Substitutions in a minibinder against a DUF2384 domain-containing protein

The target is a DUF2384 domain-containing protein from Gammaproteobacteria.

Target sequence: MAVAANILPAYADPATRFGSEPKRLARLMELNVPREFDDVALARQVANGLPTTVVIAFARLLGRSRVIGLMIPEATYRRLRKEGKPLPREHSERIYEVGRVLDFLAQVYHGDLDRMVDFLSGPHPLLGGETPFDMARSSSAGAEAVLNLLRRAAAGVPV

Starting binder sequence: MSKEKAEKVMEEIRKAMEEYKKEGIPFVKAFYKLPNKLEKVGKRYGATQEDIDELEFRVYEELLELYRQ

This is the structural model for those sequences.
Amino acid sequence: MAVAANILPAYADPATRFGSEPKRLARLMELNVPREFDDVALARQVANGLPTTVVIAFARLLGRSRVIGLMIPEATYRRLRKEGKPLPREHSERIYEVGRVLDFLAQVYHGDLDRMVDFLSGPHPLLGGETPFDMARSSSAGAEAVLNLLRRAAAGVPV
Amino acid sequence: MSKEKAEKVMEEIRKAMEEYKKEGIPFVKAFYKLPNKLEKVGKRYGATQEDIDELEFRVYEELLELYRQ
């Protein structure tokens, strides 16, 4: 029973321009943020630790198995959820980096979650045969490589 | 798990959500309280861990909708 995220339909509306990247990422993460939320505020929240609710928010987009076990160990997630504690910086940063890729994919595919997930799941020759998801979740450099690939595709450069 | 049993589980969970909201419990704290409740209620109706994991998505979505009101 996959349920689409609230923000994805907004990416499909060509008449809608909805906010800066920090605000779009906050909406993908389903965070409650003030109206003057910017990149510095987002960076601070990632450094301090995102709430465990973002794990569920991303699991709704990507499926539980891509998030729990791969982006954060299951035992860590369950413990932090029960304790009411934020995610460690390490896992928060992984979520943030994958979120950047998701935001760009949603712009490219107009919020079509199936096409976004298809891209994330397919081994890509320009990523050394790794999937974009595995590349993005592994390091900030990996997420940037995926973003660069997407930027070239969006600019019409052969990829 | 049958659709009928899943709805009975969710009915009990909604009552807890309404109580948390009336008590002024913030969304993230209510979210932290619900996993234990969902596990106990779900197991009374024969839910497996997979059933509970799937219902967690419904619980999160309904809690979020309730708190947006």

Every structure and binding outcome described here is predicted by computation rather than measured.

1. The starting design has no reliable placement on the target, so its contacts are unknown. What does Y32W/E56F do, enlarging an aromatic residue in binder helix 2 and replacing an acid with a ring in helix 3? Prediction: The variant underperforms in silico. Its placement is also uncertain, and the starting design remains the current lead.

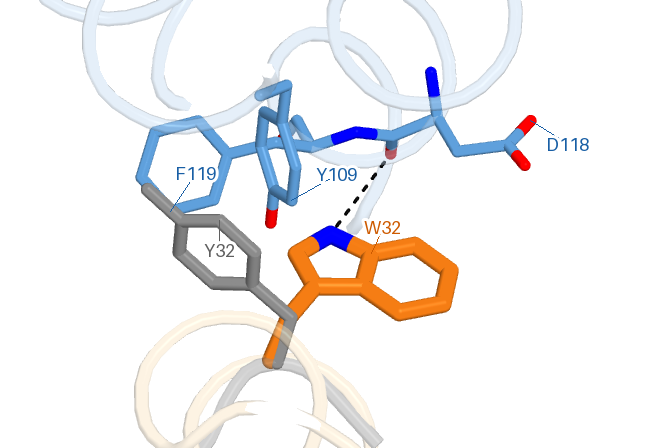
Y32W is overlaid near target Y109, D118 and F119, with the old side chain gray, the new one orange and target residues blue. These views use one predicted model apiece and draw its polar contacts as dashes; some don't hold up in repeat predictions, and the text doesn't count them.

2. How does N36D/E61A fare, adding a negative charge to binder helix 2 and removing one from helix 3? Prediction: Predicted binding is reduced. No dependable interface emerges to explain the loss.

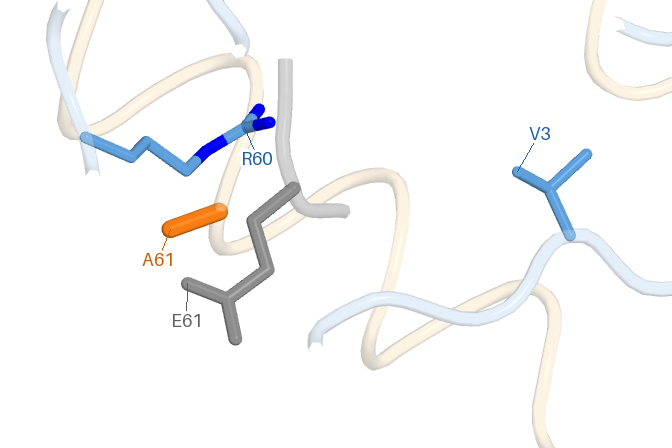
E61A is shown with target V3 and R60.

3. V28Y/F57L puts a ring on binder helix 2 and trades one in helix 3 for an aliphatic side chain. What follows? Prediction: The pair is expected to hurt. The binder still has no well-defined site, so the cause is unclear.

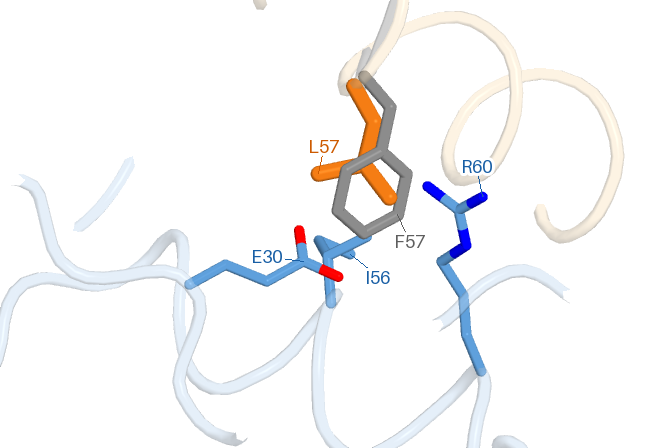
F57L is overlaid near target E30, I56 and R60.

4. What is the effect of E61W, which replaces an acid in binder helix 3 with a bulky indole? Prediction: This is a predicted loss. Extra aromatic surface here does not settle the binder's placement.

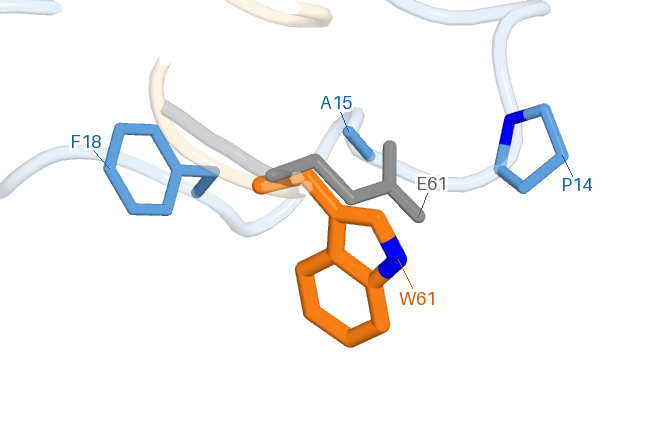
E61W is overlaid near target P14, A15 and F18.

5. D53N/F57Y neutralizes an acid and adds a hydroxyl to a ring, both in binder helix 3. How does it compare with the current lead? Prediction: It underperforms in silico, with no trustworthy contacts to interpret.

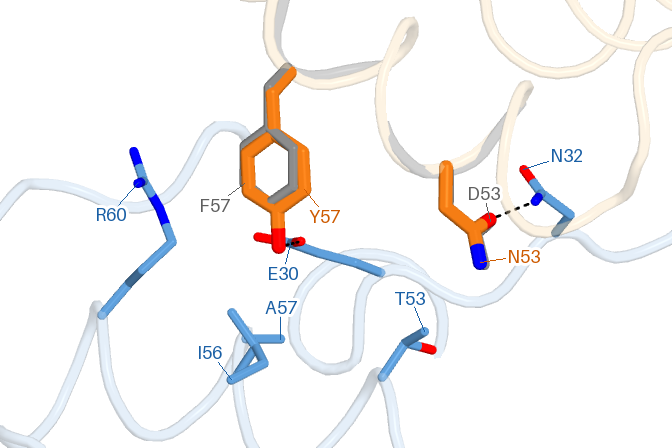
D53N/F57Y is overlaid near target E30, T53, I56 and R60.

6. What happens when Y32R places a long, positively charged side chain on binder helix 2? Prediction: The substitution is predicted to diminish binding. The modelled complex is too uncertain to show why.

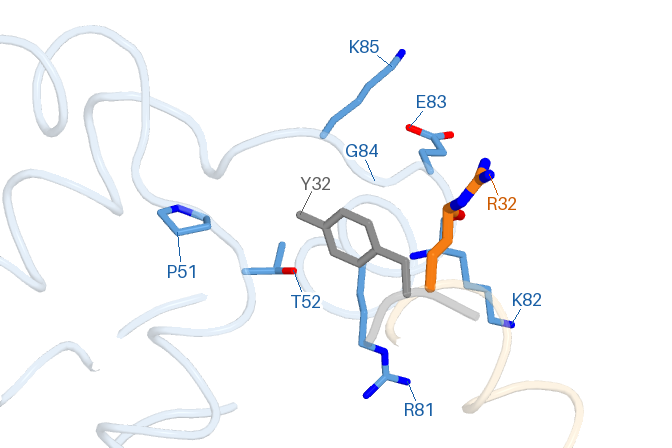
Y32R is shown with target P51, R81, K82 and G84.

7. Y60F/E61Q removes a hydroxyl and a charge from neighboring positions in binder helix 3, largely preserving their shapes. What is the result? Prediction: Predicted binding is reduced. The binder's position stays unresolved, and the two effects cannot be separated.

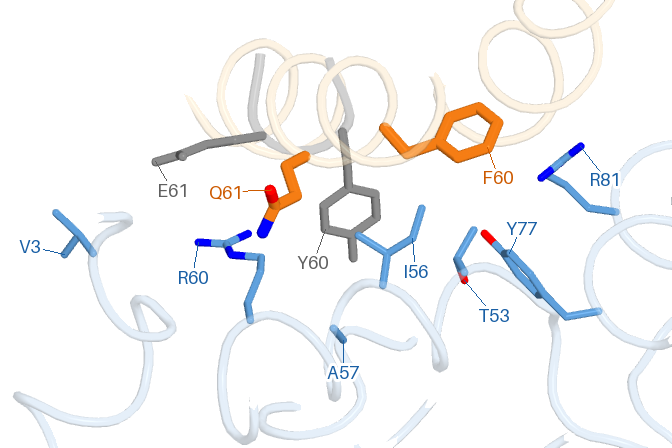
Y60F/E61Q is shown with target V3, T53, I56 and R60.

8. How does Y32W/E56Q fare, combining tryptophan in binder helix 2 with a neutral amide in helix 3? Prediction: It is expected to hurt. No reliable interface accounts for this, and the starting design is still the current lead.

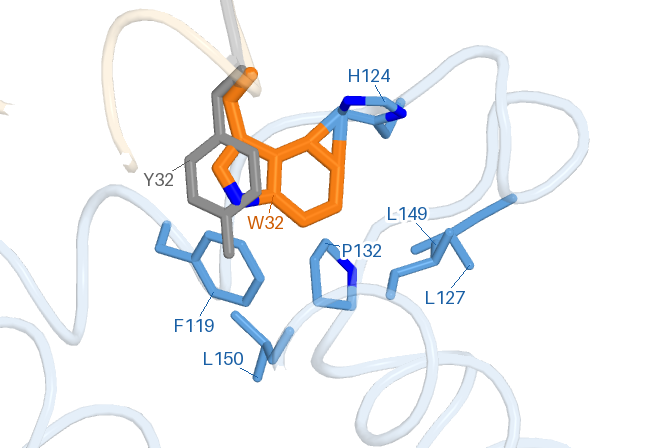
Y32W is overlaid near target F119, H124, L127 and L149.

9. Y32T/F57V replaces aromatic residues in binder helices 2 and 3 with small, beta-branched ones. What does this do? Prediction: Predicted binding is improved, and the variant becomes the current lead. The binder now has a defined placement, with its T32 against G84 in a target loop and its V57 just grazing target I56 and R60. Every variant with a larger replacement at either position underperforms, so small side chains may let the helices approach the target. Neither substitution is tested alone, so the credit cannot be divided.

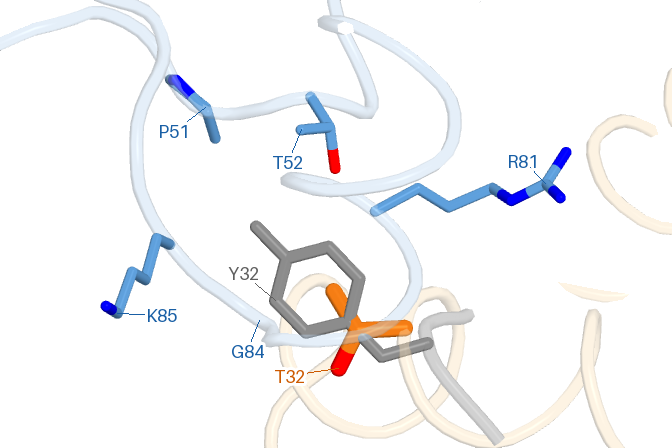
Y32T is shown with target P51, T52, R81, G84 and K85.

10. Binder P35, in helix 2, rests against target R81. What is the effect of P35W? Prediction: It brings a large predicted gain and is carried forward. W35 lies against both R81 and K82 of the target. Binder N36 gains a hydrogen bond to the backbone of target K82, and binder L64 meets target E30, while binder E56 and Y60 lose contact with target Y77 and A57, respectively. The broad indole probably suits the long side chains of arginine and lysine. Removing proline, which cannot donate a backbone hydrogen bond, may also steady the helix.

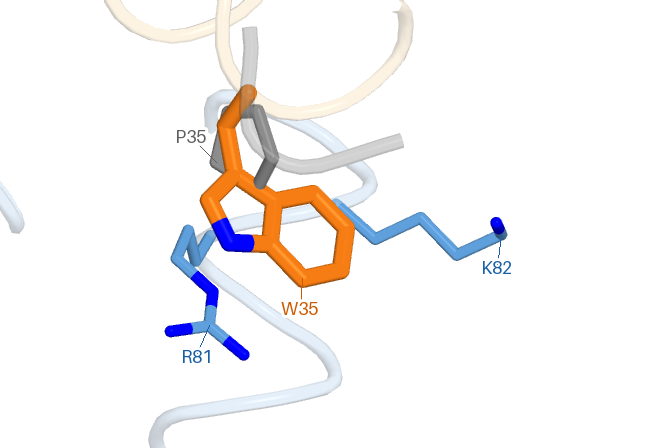
P35W is shown with target R81 and K82.

11. In binder helix 3, L64 touches target E30, while R68 touches target A5 and hydrogen-bonds to its backbone. How does L64R/R68L fare? Prediction: It underperforms the current lead in silico. Binder R64 forms a salt bridge with target E30, and L68 stays against target A5 but cannot keep the hydrogen bond. Losing that bond may contribute, although this step does not isolate it.

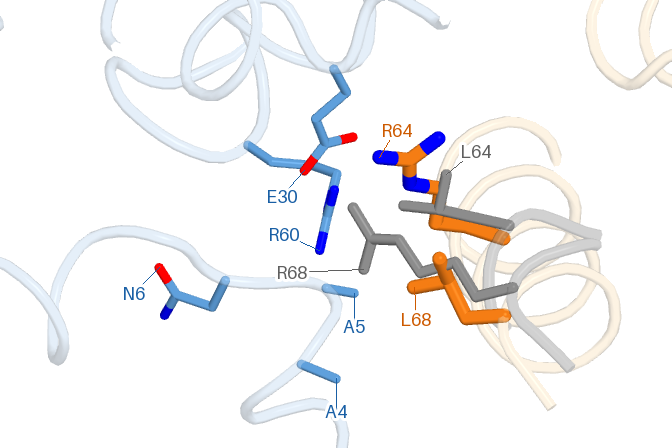
L64R/R68L is shown with target A4, A5, N6, E30 and R60.

12. Binder L64 sits against target E30, and Q69, at the binder's tail, has no lasting target contact. What does L64R/Q69R do? Prediction: The pair is predicted to diminish binding. Binder R64 makes both a salt bridge with target E30 and a hydrogen bond to its backbone, while R69 finds no steady partner. These favorable-looking contacts do not explain the loss.

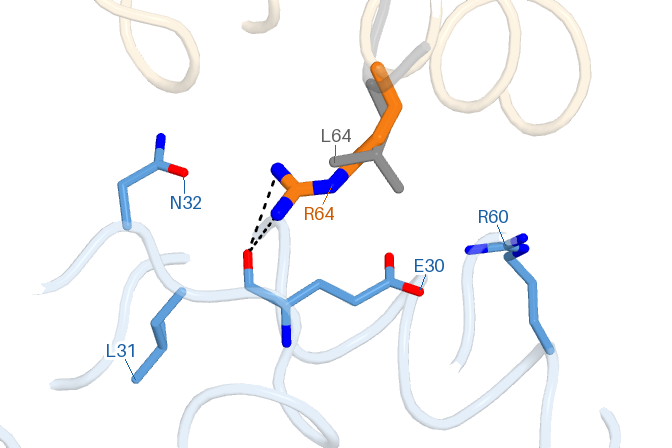
L64R is shown with target E30, L31, N32 and R60.

13. What about L64R alone, changing only the binder leucine that touches target E30? Prediction: Predicted binding is reduced, so leucine stays. The arginine touches target E30, this time without a salt bridge. Since variants carrying it underperform with or without that bridge, the cost of restraining and partly desolvating a flexible, charged side chain may exceed what it earns here.

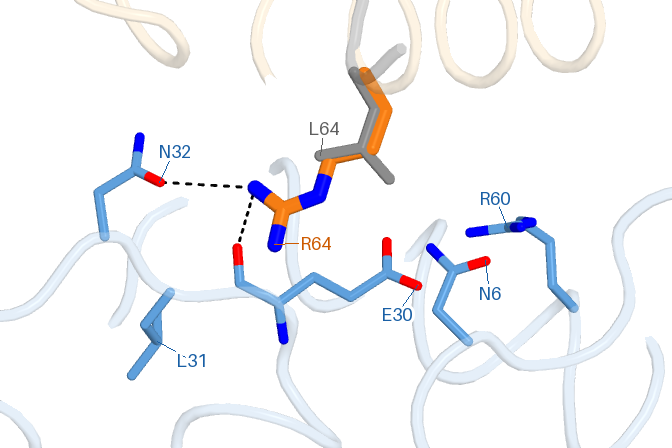
L64R is shown with target N6, E30, L31, N32 and R60.

14. K40E/L64R combines the same substitution beside target E30 with a charge reversal in binder helix 2, where K40 has no persistent target contact. What follows? Prediction: The result is a large predicted loss. Binder R64 forms a salt bridge with target E30, and binder E40 has no regular partner on the target. The drop is greater than with L64R alone, suggesting that K40E adds a penalty, though the contacts do not reveal its source.

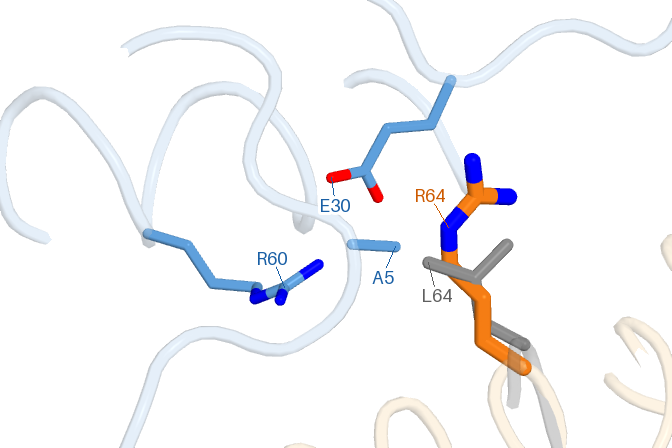
L64R is shown with target A5, E30 and R60.

15. In binder helix 3, D53 lies against target R64 and forms salt bridges with target R64 and R78, while binder E54 makes no sustained target contact. How does D53E/E54K compare? Prediction: It strongly outperforms in silico and becomes the current lead. E53 keeps those bridges, adds one to target R81 and leans on target R78, while K54 remains unengaged. Binder F31 and E56 gain contact with target R81 and Y77, respectively, as binder W35 parts from target K82 and binder L64 from target E30. Glutamate's extra methylene plausibly lets its charge reach farther into the arginine cluster, but an indirect contribution from E54K cannot be excluded.

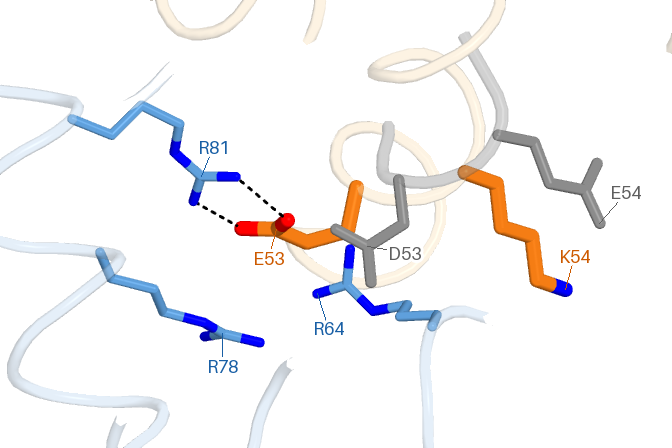
D53E/E54K is shown with target R64, R78 and R81.

16. In binder helix 3, Y60 hydrogen-bonds to target E30 and nestles among target E30, T53, I56 and R60, while binder E65 only brushes target V3. What does Y60H/E65S do? Prediction: Predicted binding is sharply reduced, and the binder can no longer be placed reliably. The smaller, more polar histidine may fail to fill the tyrosine's site or match its reach, though E65S could share the blame.

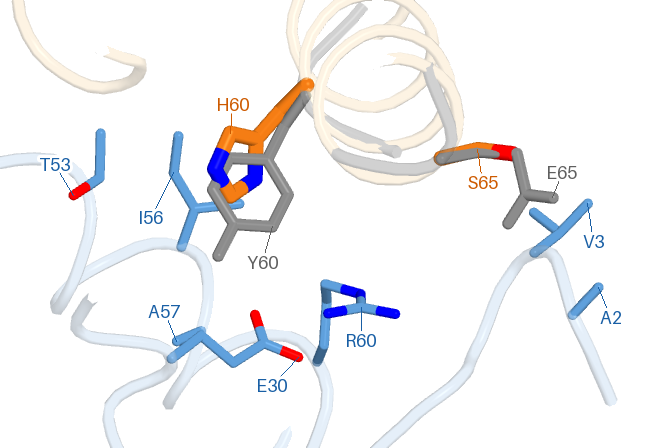
Y60H/E65S is overlaid near target V3, E30, T53, I56 and R60.

17. Binder E53 forms salt bridges with target R64, R78 and R81. Farther along helix 3, binder E61 touches target V3 and pairs with target R60. What is the effect of E53N/E61R? Prediction: It is expected to hurt greatly, and no well-defined complex remains. Asparagine cannot form salt bridges, and arginine at position 61 would face a like charge. Poorer charge complementarity is the likely cause, but each substitution's share is unknown.

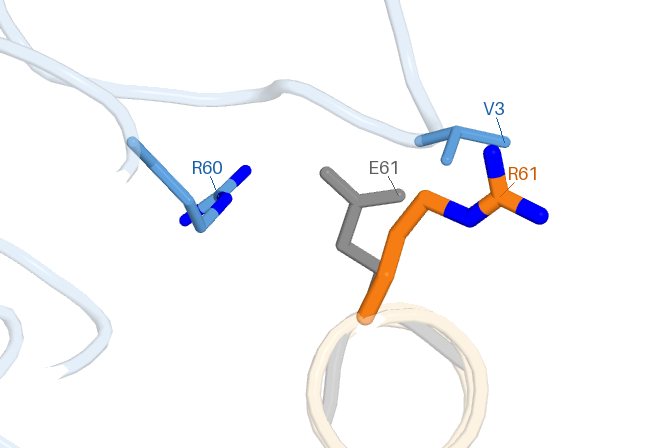
E61R is overlaid near target V3 and R60.

18. Binder W35, in helix 2, lies against target R81, and binder E53, in helix 3, pairs with target R64, R78 and R81. How does W35R/E53D fare? Prediction: It underperforms in silico by a wide margin. R35 still touches target R81 but brings a like charge close to it, and the shorter D53 bridges only to target R64. Binder F31 and E56 lose their packing with target R81 and Y77, respectively, and binder E39 loses its salt bridge to target K82. Repulsion and shorter reach may both contribute.

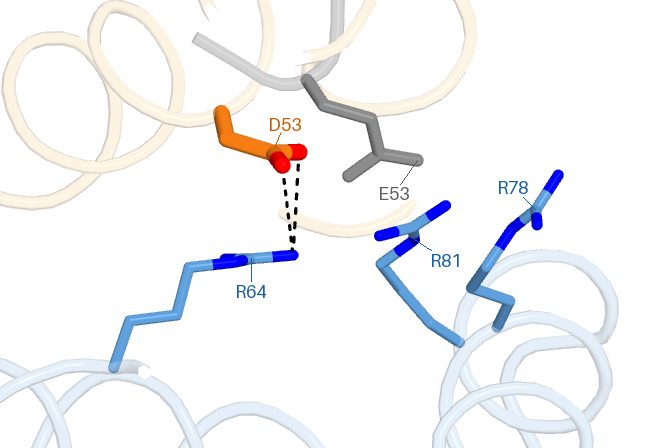
E53D is shown with target R64, R78 and R81.

19. Binder F31, in helix 2, covers target T53, I56 and R81. Binder Y60, in helix 3, meets target T53, I56 and R60 and hydrogen-bonds to target E30. What happens with F31E/Y60Q? Prediction: The pair is predicted to diminish binding severely, leaving the binder's placement uncertain. Flexible polar side chains probably cannot replace the aromatic cover over target T53 and I56, though neither substitution is isolated.

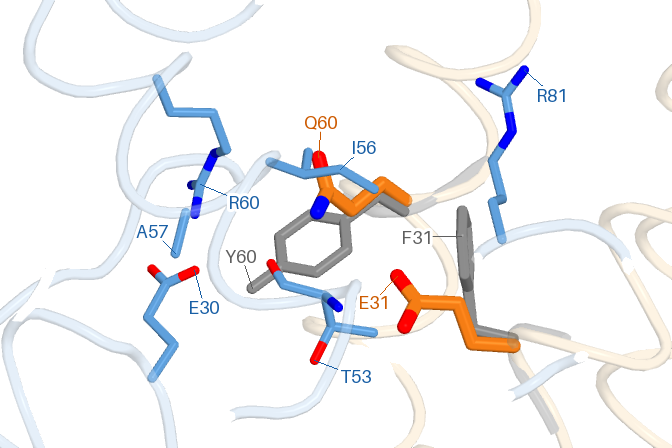
F31E/Y60Q is overlaid near target E30, T53, I56, R60 and R81.

The best design overall comes from step 15 and carries Y32T/P35W/D53E/E54K/F57V. Its predicted binding is greatly improved over the start, and its interface is modelled with confidence.

Final binder sequence: MSKEKAEKVMEEIRKAMEEYKKEGIPFVKAFTKLWNKLEKVGKRYGATQEDIEKLEVRVYEELLELYRQ

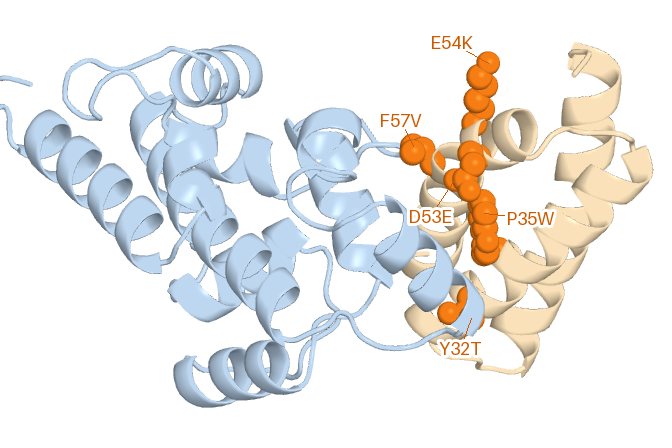
The final complex is shown with the target pale blue, the binder pale orange and side chains that differ from the start as orange spheres.

Against this target, the predictions favor aromatic packing combined with acids that meet a positively charged surface. Binder F31 and Y60 cover target T53 and I56, with Y60 also hydrogen-bonding to target E30, and binder F27 and V28 extend the nonpolar patch around target T53. Tryptophan is favored over proline at binder position 35, against target R81, while binder N36 supplies an amide that bonds to the backbone of target K82.

Glutamates carry the modelled charge pairing: binder E53 with target R64, R78 and R81, binder E56 with target R64 and R81, binder E61 with target R60, and binder E39 with target K82. Small side chains are favored at binder positions 32 and 57, at least as a pair.

The predictions argue against polar replacements for F31 and Y60, shortening or neutralizing E53, and arginine at binder positions 35 or 61, although this evidence comes from paired substitutions. They also disfavor arginine at binder position 64, even when it adds a salt bridge to target E30.